# A nanobody against a bacterial cupin domain

The target is a bacterial cupin type-2 domain-containing protein: MEIEELKNSIFDIGEKNDAYAQYFIGQSYLKALSTKQILIFNVTFEPGCRNNWHIHKANKGGGQILICVAGKGWYQEWGKEAQLLQPGDVVNIPADVKHWHGATKDSWFSHLAIDVPGENKSTEWCEPVVEDYEKL

The starting nanobody, numbered sequentially along its chain, is: QVQLQESGGGLVQAGGSLRLSCAASGITSRFTVWAWYRQTPGKQRERIAIITYRGNTAYVDSVKGRFTISRDDAKNTMYLQMNSLIPEDTAVYYCNLIEIIEGAFQHFWGRGTQVTVSS

Predicted structure:
């Protein structure tokens, strides 16, 4: 997706994320949409930008929901094929499942991120996604 | 790794005040959300106050008007000013920090600090 397709998104892409984060490759943008009852952010990835392999841990509930709103992206669970994401796609990311997500090599990508309620939630960050991304 | 250290808990008479602090080290993103939770024995932790990286706040009804959450980003510290304390405020108070990294929500917790309000 080019910058013109981003103009067609109904959600503001927000502010540039810090380039020093050790948990991803590339550049992203964040906009808080709701912070009262449940956290909802709009997250925008430049082409090639993706987070590291990671796990949302919880004793009960937890995980994360993605709602794809613009461009093209990838979602992959450890040991499974990567899933192409397009606007309107919804991903229910379970707690305790190793996964990653981000933009395709040639497109911007935006999704809503919804923090699913749970007990004793934490995130375990794993290795950068390099070889698995190169195959796509 | 983010580490959180609460301080300022203790014993106080009803009607009194306390100020809780939570200092963080190891923060790697400016997109952070801080919260205070409290827990009484036999009950689940309850989020009582939240403050976003833009300074927007929210409170549960039971503390609204009596408690004030604030943050000092230069010191990487969150505060809870607790006024007009009542015995029902007796609980362990937990600091919670959420870093938003690339669309992931990374939760960190302090060890908790006891607040006891005597009548």
């Amino acid at each position: 997706m080019e910058i013109e397709e981003l103009k067609n998104s109904i959600f503001d892409i927000g502010e540039k994320n810090d380039a020093y984060a050790q948990y991803f490759i590339g550049q992203s943008y964040l906009k808080a949409l709701s912070t009262k009852q449940i956290l909802i952010f709009n997250v925008t990835f430049e082409p090639g930008c993706r987070n590291n392999w990671h796990i949302h841990k919880a004793n009960k509930g937890g995980g994360q929901i993605l709602i794809c709103v613009a461009g093209k992206g990838w979602y992959q669970e450890w040991g499974k094929e990567a899933q192409l994401l397009q606007p309107g796609d919804v991903v229910n990311i379970p707690a305790d499942v190793k996964h990653w997500h981000g933009a395709t090599k040639d497109s911007w990508f935006s999704h809503l991120a919804i923090d699913v309620p749970g007990e004793n939630k934490s995130t375990e960050w794993c290795e950068p996604v390099v070889e698995d991304y190169e195959k796509l | 790794q983010v580490q959180l250290q609460e301080s300022g808990g203790g014993l106080v008479q009803a009607g009194g005040s306390l100020r809780l602090s939570c200092a963080a080290s190891g923060i790697t993103s400016r997109f952070t959300v801080w919260a205070w939770y409290r827990q009484t024995p036999g009950k689940q932790r309850e989020r009582i106050a939240i403050i976003t990286y833009r300074g927007n706040t929210a409170y549960v009804d039971s503390v609204k008007g009596r408690f004030t959450i604030s943050r000092d980003d230069a010191k990487n510290t969150m505060y809870l000013q607790m006024n007009s304390l009542i015995p029902e405020d007796t609980a362990v108070y937990y600091c919670n920090l959420i870093e938003i990294i690339e669309g992931a929500f990374q939760h960190f917790w302090g060890r908790g600090t006891q607040v006891t309000v005597s009548s």

Every structure and binding effect described here is a computed prediction, and none has been measured.

## Charged and aromatic contacts

Would you expect R30N, in CDR1, to help the binder engage the target? No, predicted engagement seems unaffected. The arginine forms salt bridges with target E15 and D18 and a hydrogen bond to the backbone of K16, whereas the shorter, neutral asparagine only rests against D18. Those charge pairs apparently contribute little overall, perhaps because water competes for them. The starting design remains the incumbent, the best so far and the basis for the next mutant.

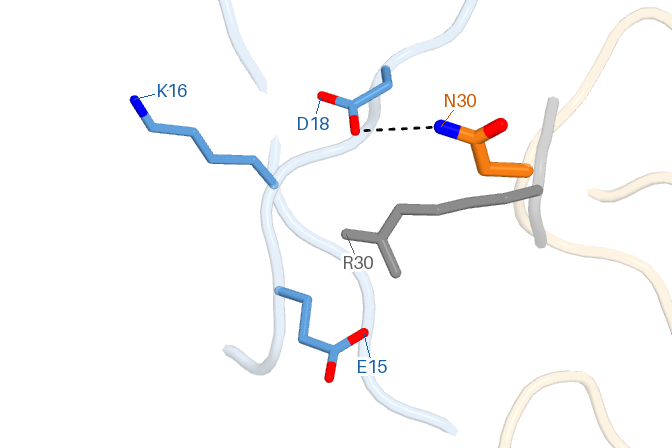
R30N near target E15, K16 and D18, with the old side chain in gray, the new one in orange and target residues in blue. Dashes in these pictures mark polar contacts in a single prediction; the discussion ignores those that don't recur across predictions.

What consequence does F105Y, in CDR3, have for binding? Predicted binding becomes much weaker. The phenylalanine nestles among target L39, F41, A113, I114 and D115, while its backbone hydrogen-bonds to T123. The mutant cannot be placed reliably on the target, so its contacts are unknown. A plausible inference is that this largely nonpolar site has neither room nor a suitable partner for an added hydroxyl. F105 stays.

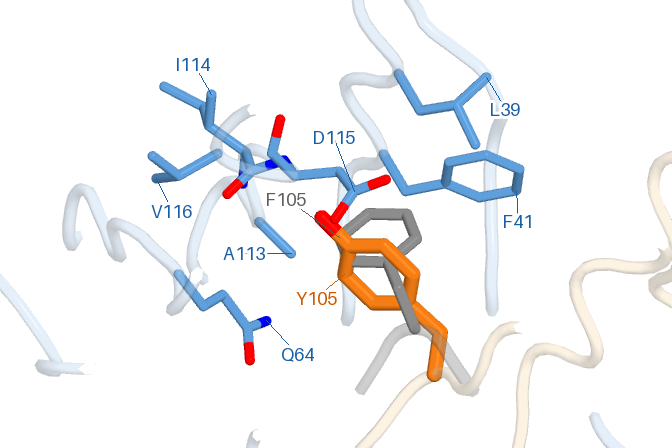
F105Y, laid onto the earlier design's pose, near target L39, F41, A113 and D115.

How would you describe the impact of Y53F, in CDR2? Negative, the prediction says. The tyrosine lies against target A32 and F41 and hydrogen-bonds to the A32 backbone. Phenylalanine keeps the ring but lacks the hydroxyl, and the mutant has no dependable binding geometry. A ring alone seems insufficient here, and the substitution is dropped.

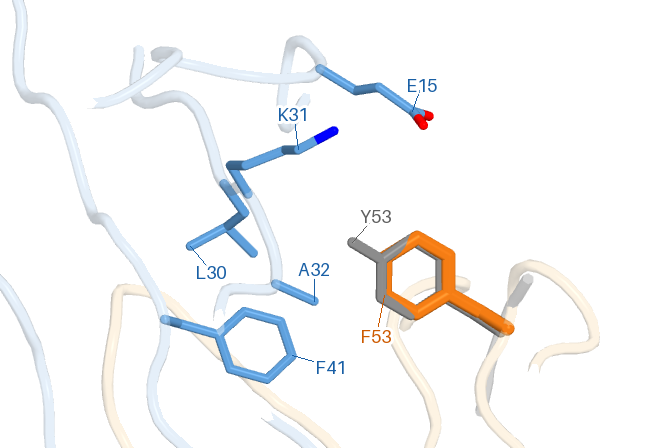
Y53F beside target K31, A32 and F41.

Would you expect a larger ring, Y53W, to help? No, it should hinder engagement in the model. Again the binder's placement becomes uncertain. Tryptophan can donate a hydrogen bond, but from a different point on a bulkier frame, so it may be unable to reproduce tyrosine's fit against target A32 and F41. The incumbent keeps Y53.

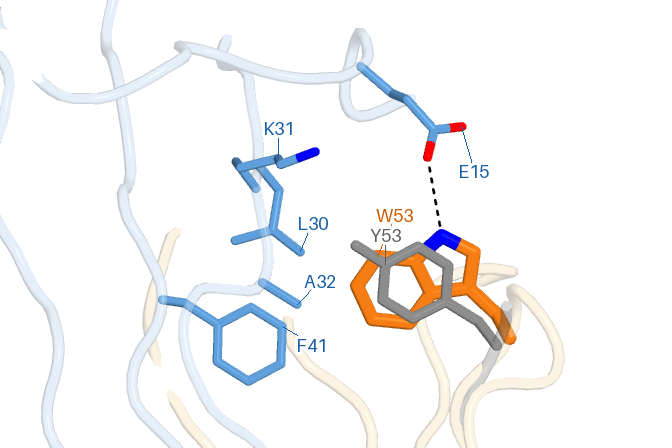
Y53W beside target K31, A32 and F41.

## The CDR3 tip and neighboring CDR1

What does I101E, in CDR3, do to binding? Binding is predicted to weaken. The isoleucine sits against the aromatic rings of target Y23 and W125, and with glutamate the model finds no convincing arrangement of the complex. Pressing a carboxylate against those rings would probably cost it its surrounding water with little in return. The mutant is set aside.

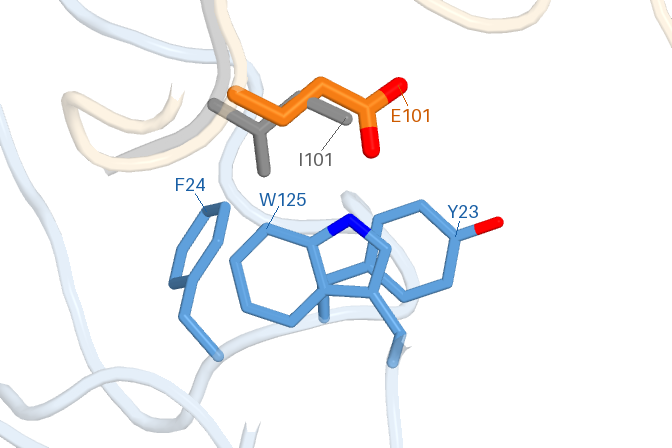
I101E near target Y23, F24 and W125.

How would you rate the impact of A104V, further along CDR3? Positive, most likely, judging by the model. Alanine touches target W125; valine keeps that contact and also reaches H54, suggesting that its extra methyl groups fill spare room between the rings. Elsewhere, binder R30 settles against target E15, and binder Y53 loses its hydrogen bond to target A32, so a good design can evidently do without that bond. This mutant becomes the incumbent.

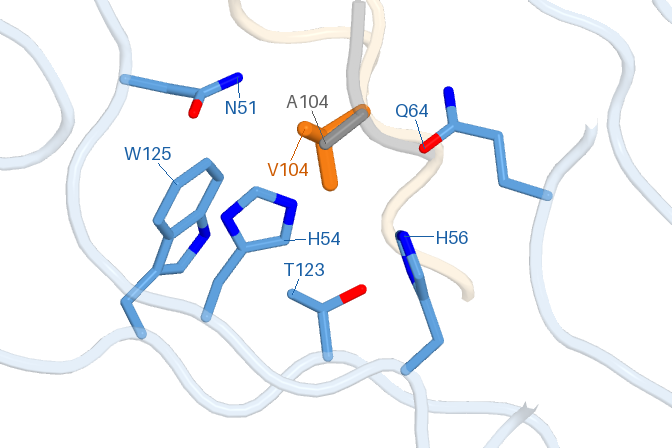
A104V near target H54, H56 and W125.

Would you expect V33I, in CDR1, to improve engagement? No, the computed engagement is about the same. Valine meets target L39, and the longer isoleucine extends to F41 as well, while binder R30 loses its close fit against target E15. The extra carbon appears to be accommodated without a net benefit, so V33 is retained.

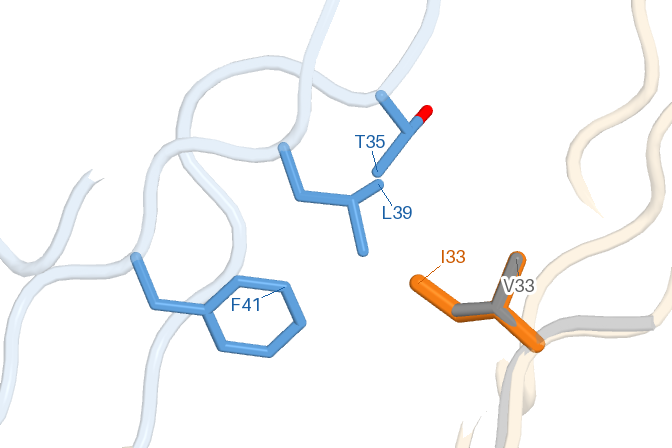
V33I near target T35, L39 and F41.

What follows for binding from F31I, also in CDR1? Very little; predicted binding is essentially unchanged. The phenylalanine spreads over target E15, K16 and L30, but isoleucine reaches only L30. Binder R30 again eases away from target E15. Perhaps the nonpolar contact with L30, which either side chain provides, is the useful part. The incumbent stands.

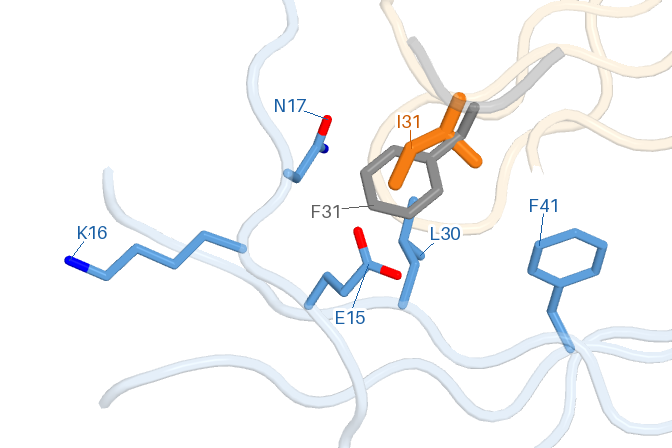
F31I near target E15, K16 and L30.

How would you describe the impact of I101L, back in CDR3? Negative, according to the model. In the incumbent, isoleucine touches target Y23, F24 and W125; leucine, equal in size but branched differently, misses F24. The mutant gains hydrogen bonds from binder Y53 to target A32 and from the binder's E102 backbone to target N51, yet still falls behind. Taken with the glutamate mutant, this suggests that the aromatic cluster selects for shape as well as nonpolar character. I101 stays.

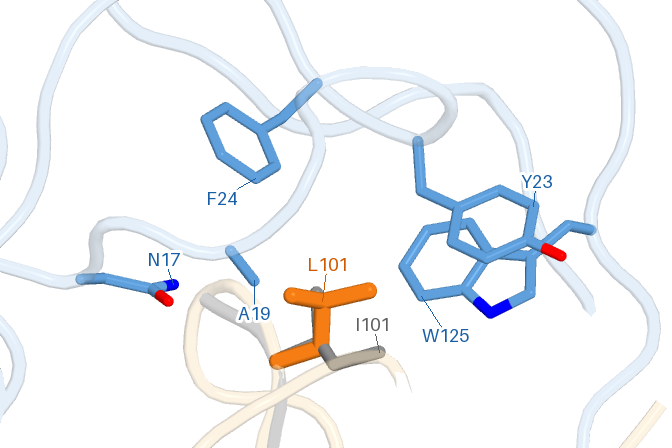
I101L near target Y23, F24 and W125.

## The surface around target F41

Would you expect Y53H, in CDR2, to help the binder? No, it is predicted to hinder engagement. Tyrosine lies against target A32 and F41, whereas the smaller, more polar histidine leaves them and only grazes E15. Binder V33 also loses touch with target L39, and binder R30 no longer fits closely against target E15. With phenylalanine and tryptophan also faring worse, tyrosine's particular combination of length, ring and polar tip seems to suit this site, and it is kept.

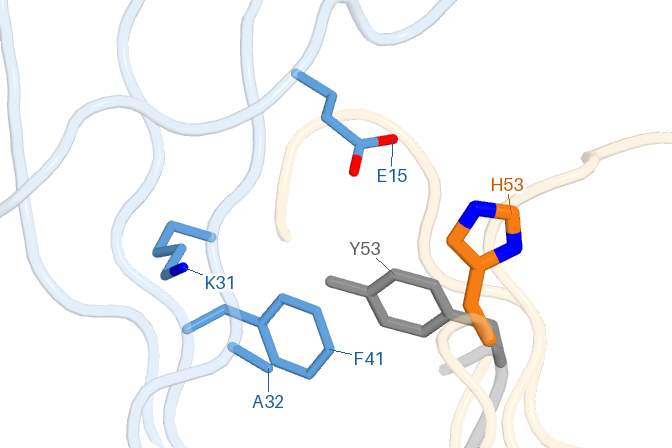
Y53H near target E15, A32 and F41.

What consequence does I98M, at the base of CDR3, have? Modelled binding becomes weaker. Isoleucine contacts target L39, and methionine adds F41, while the binder's E102 backbone gains a hydrogen bond to target N51. However, binder V33 loses its contact with target L39. The contacts do not clearly explain the decline, though a flexible methionine may cost more to hold in place than a compact isoleucine. The substitution is not carried forward.

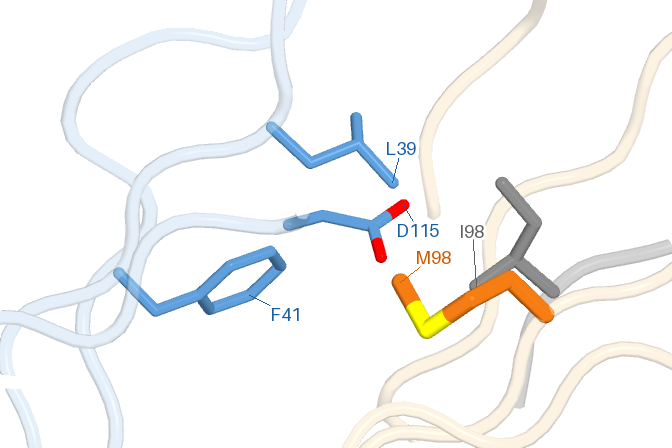
I98M near target L39, F41 and D115.

## The flanks of CDR3 and CDR2

How would you judge the impact of Q106V, in CDR3? Positive, the calculation suggests. Glutamine touches target T123 and hydrogen-bonds to W125; valine gives up that bond and lies against both residues. A compact, beta-branched side chain may suit this target strand better than a long polar one. Hydrogen bonds also appear between binder Q44 and target E119 and between the binder's E102 backbone and target N51, while that from binder R30 to target K16 disappears. The incumbent now carries A104V/Q106V.

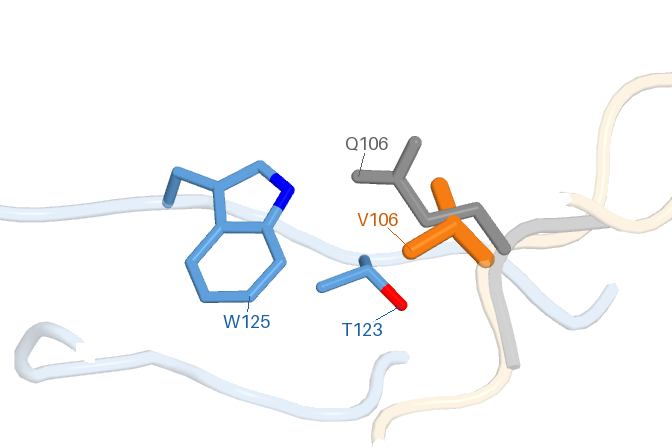
Q106V beside target T123 and W125.

Would you expect A58N, in CDR2, to aid engagement? Yes, the model says it should help. Alanine only brushes target K36, while asparagine makes fuller contact. Its added reach and polar amide plausibly suit a lysine-bearing loop, although no direct hydrogen bond appears. Meanwhile, binder R30 regains its bond to the backbone of target K16, and binder Y53 draws away from target A32. The substitution joins the incumbent.

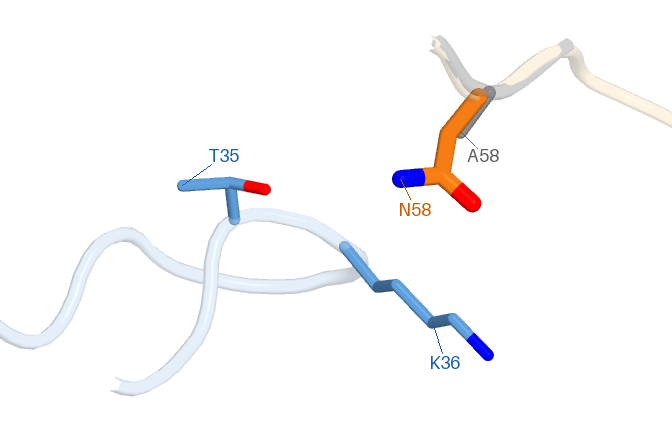
A58N beside target T35 and K36.

## CDR3 and CDR1 across the cupin face

What effect does I100Y, in CDR3, have on binding? Hardly any; predicted binding holds level. Isoleucine contacts target L30 and F41, and tyrosine extends this to N42, V43 and A113. Binder Y53 recovers its contact and hydrogen bond with target A32, and binder E102 bonds to target N17. There is evidently room for a ring, but the contacts leave unexplained why a broader footprint brings no gain. The incumbent keeps I100.

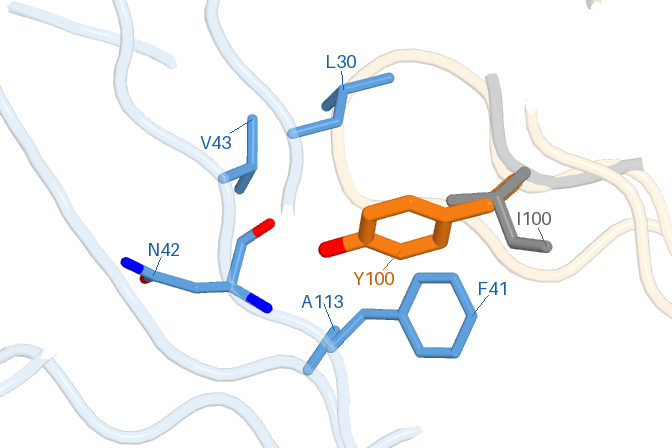
I100Y near target L30, F41, V43 and A113.

How would you describe the impact of T32N, in CDR1? Negligible, most likely, in the computed complex. Neither threonine nor asparagine makes lasting contact with the target, so exchanging one small polar side chain for another presumably leaves the interface as it was. T32 remains.

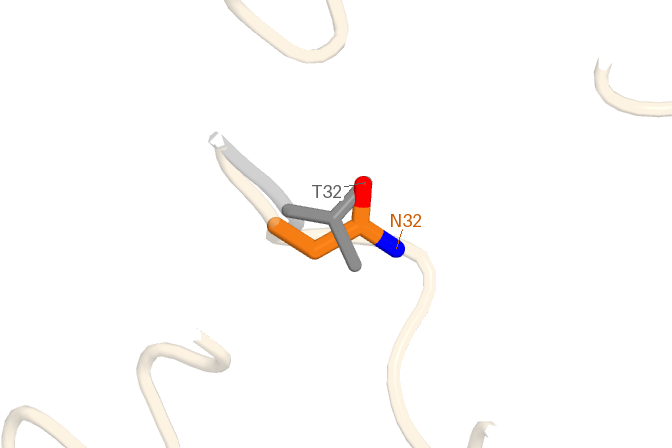
T32N, with no target residue close enough to be drawn.

Would you expect S29I, nearby in CDR1, to help? No, predicted engagement should suffer. Serine rests against target A19, but the larger isoleucine finds no stable partner. Binder V33 loses target L39 and binder I101 loses target F24, although binder Y53 regains its contact and hydrogen bond with target A32. The bulkier residue may shift the loop and disturb the fit further away. S29 is retained.

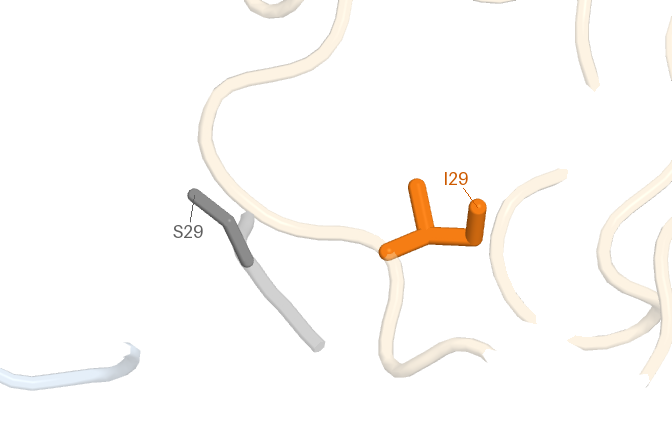
S29I, with the old binder laid onto the new pose and no target residue close enough to be drawn.

What consequence does G103Q, at the CDR3 tip, have for binding? Binding becomes far weaker in the prediction. Glycine's backbone hydrogen-bonds to target Q64. Glutamine preserves that bond, reaches target V43, F45, H101 and H111, and hydrogen-bonds to H101, while binder V104 gains contact with target H56. Yet binder I101 loses target F24, and the binder's F105 backbone loses its bond to target T123. Inserting a side chain here probably displaces the loop or strains a turn that needs glycine's flexibility. The incumbent is unchanged.

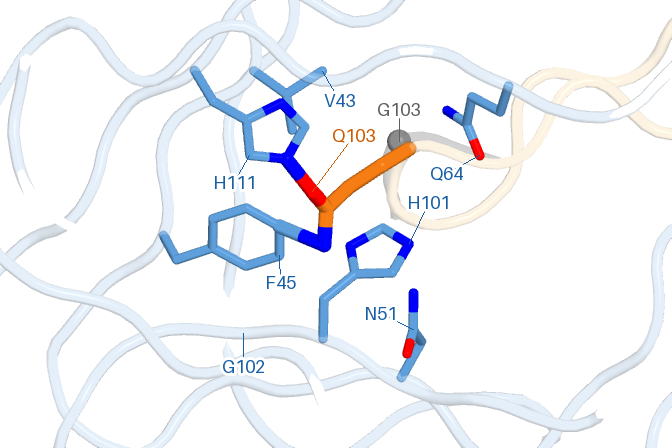
G103Q among target V43, F45, Q64, H101 and H111.

## What the target wants from a binder

The best design carries A58N/A104V/Q106V and is predicted to bind far better than the starting nanobody, with a confidently modelled interface. Its sequence is: QVQLQESGGGLVQAGGSLRLSCAASGITSRFTVWAWYRQTPGKQRERIAIITYRGNTNYVDSVKGRFTISRDDAKNTMYLQMNSLIPEDTAVYYCNLIEIIEGVFVHFWGRGTQVTVSS

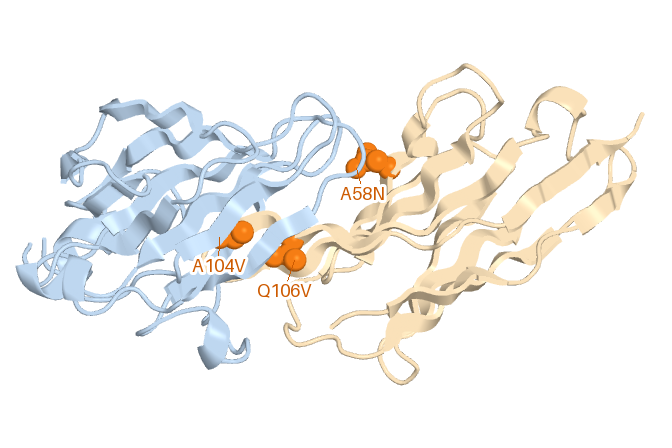
The whole final complex, with the target in pale blue, the binder in pale orange and the side chains that differ from the start as orange spheres.

The predictions favor a closely fitted, mostly nonpolar CDR3. They prefer phenylalanine at binder position 105, amid target L39, F41 and A113; glycine at 103, beside target Q64; and isoleucine at 98 and 101, against target L39 and the Y23, F24 and W125 cluster respectively. Valines at binder positions 104 and 106 make good use of target W125. Binder E102 and H107 supply hydrogen bonds to target S28 and D115, but their importance is untested.

Outside CDR3, the predictions favor binder Y53 against target F41, N58 against target K36, and the small S29 beside target A19. Binder positions 30 to 33 and 100 each tolerate the alternative tried, without benefit.

On this evidence, avoid a hydroxyl on the binder's ring at 105, a large side chain at 103 or 29, and a negative charge at 101. Treat even conservative swaps at 53, 98 and 101 with caution, and do not assume that more contacts mean stronger predicted binding: the substitutions that help are modest in size and leave the main CDR3 contacts in place.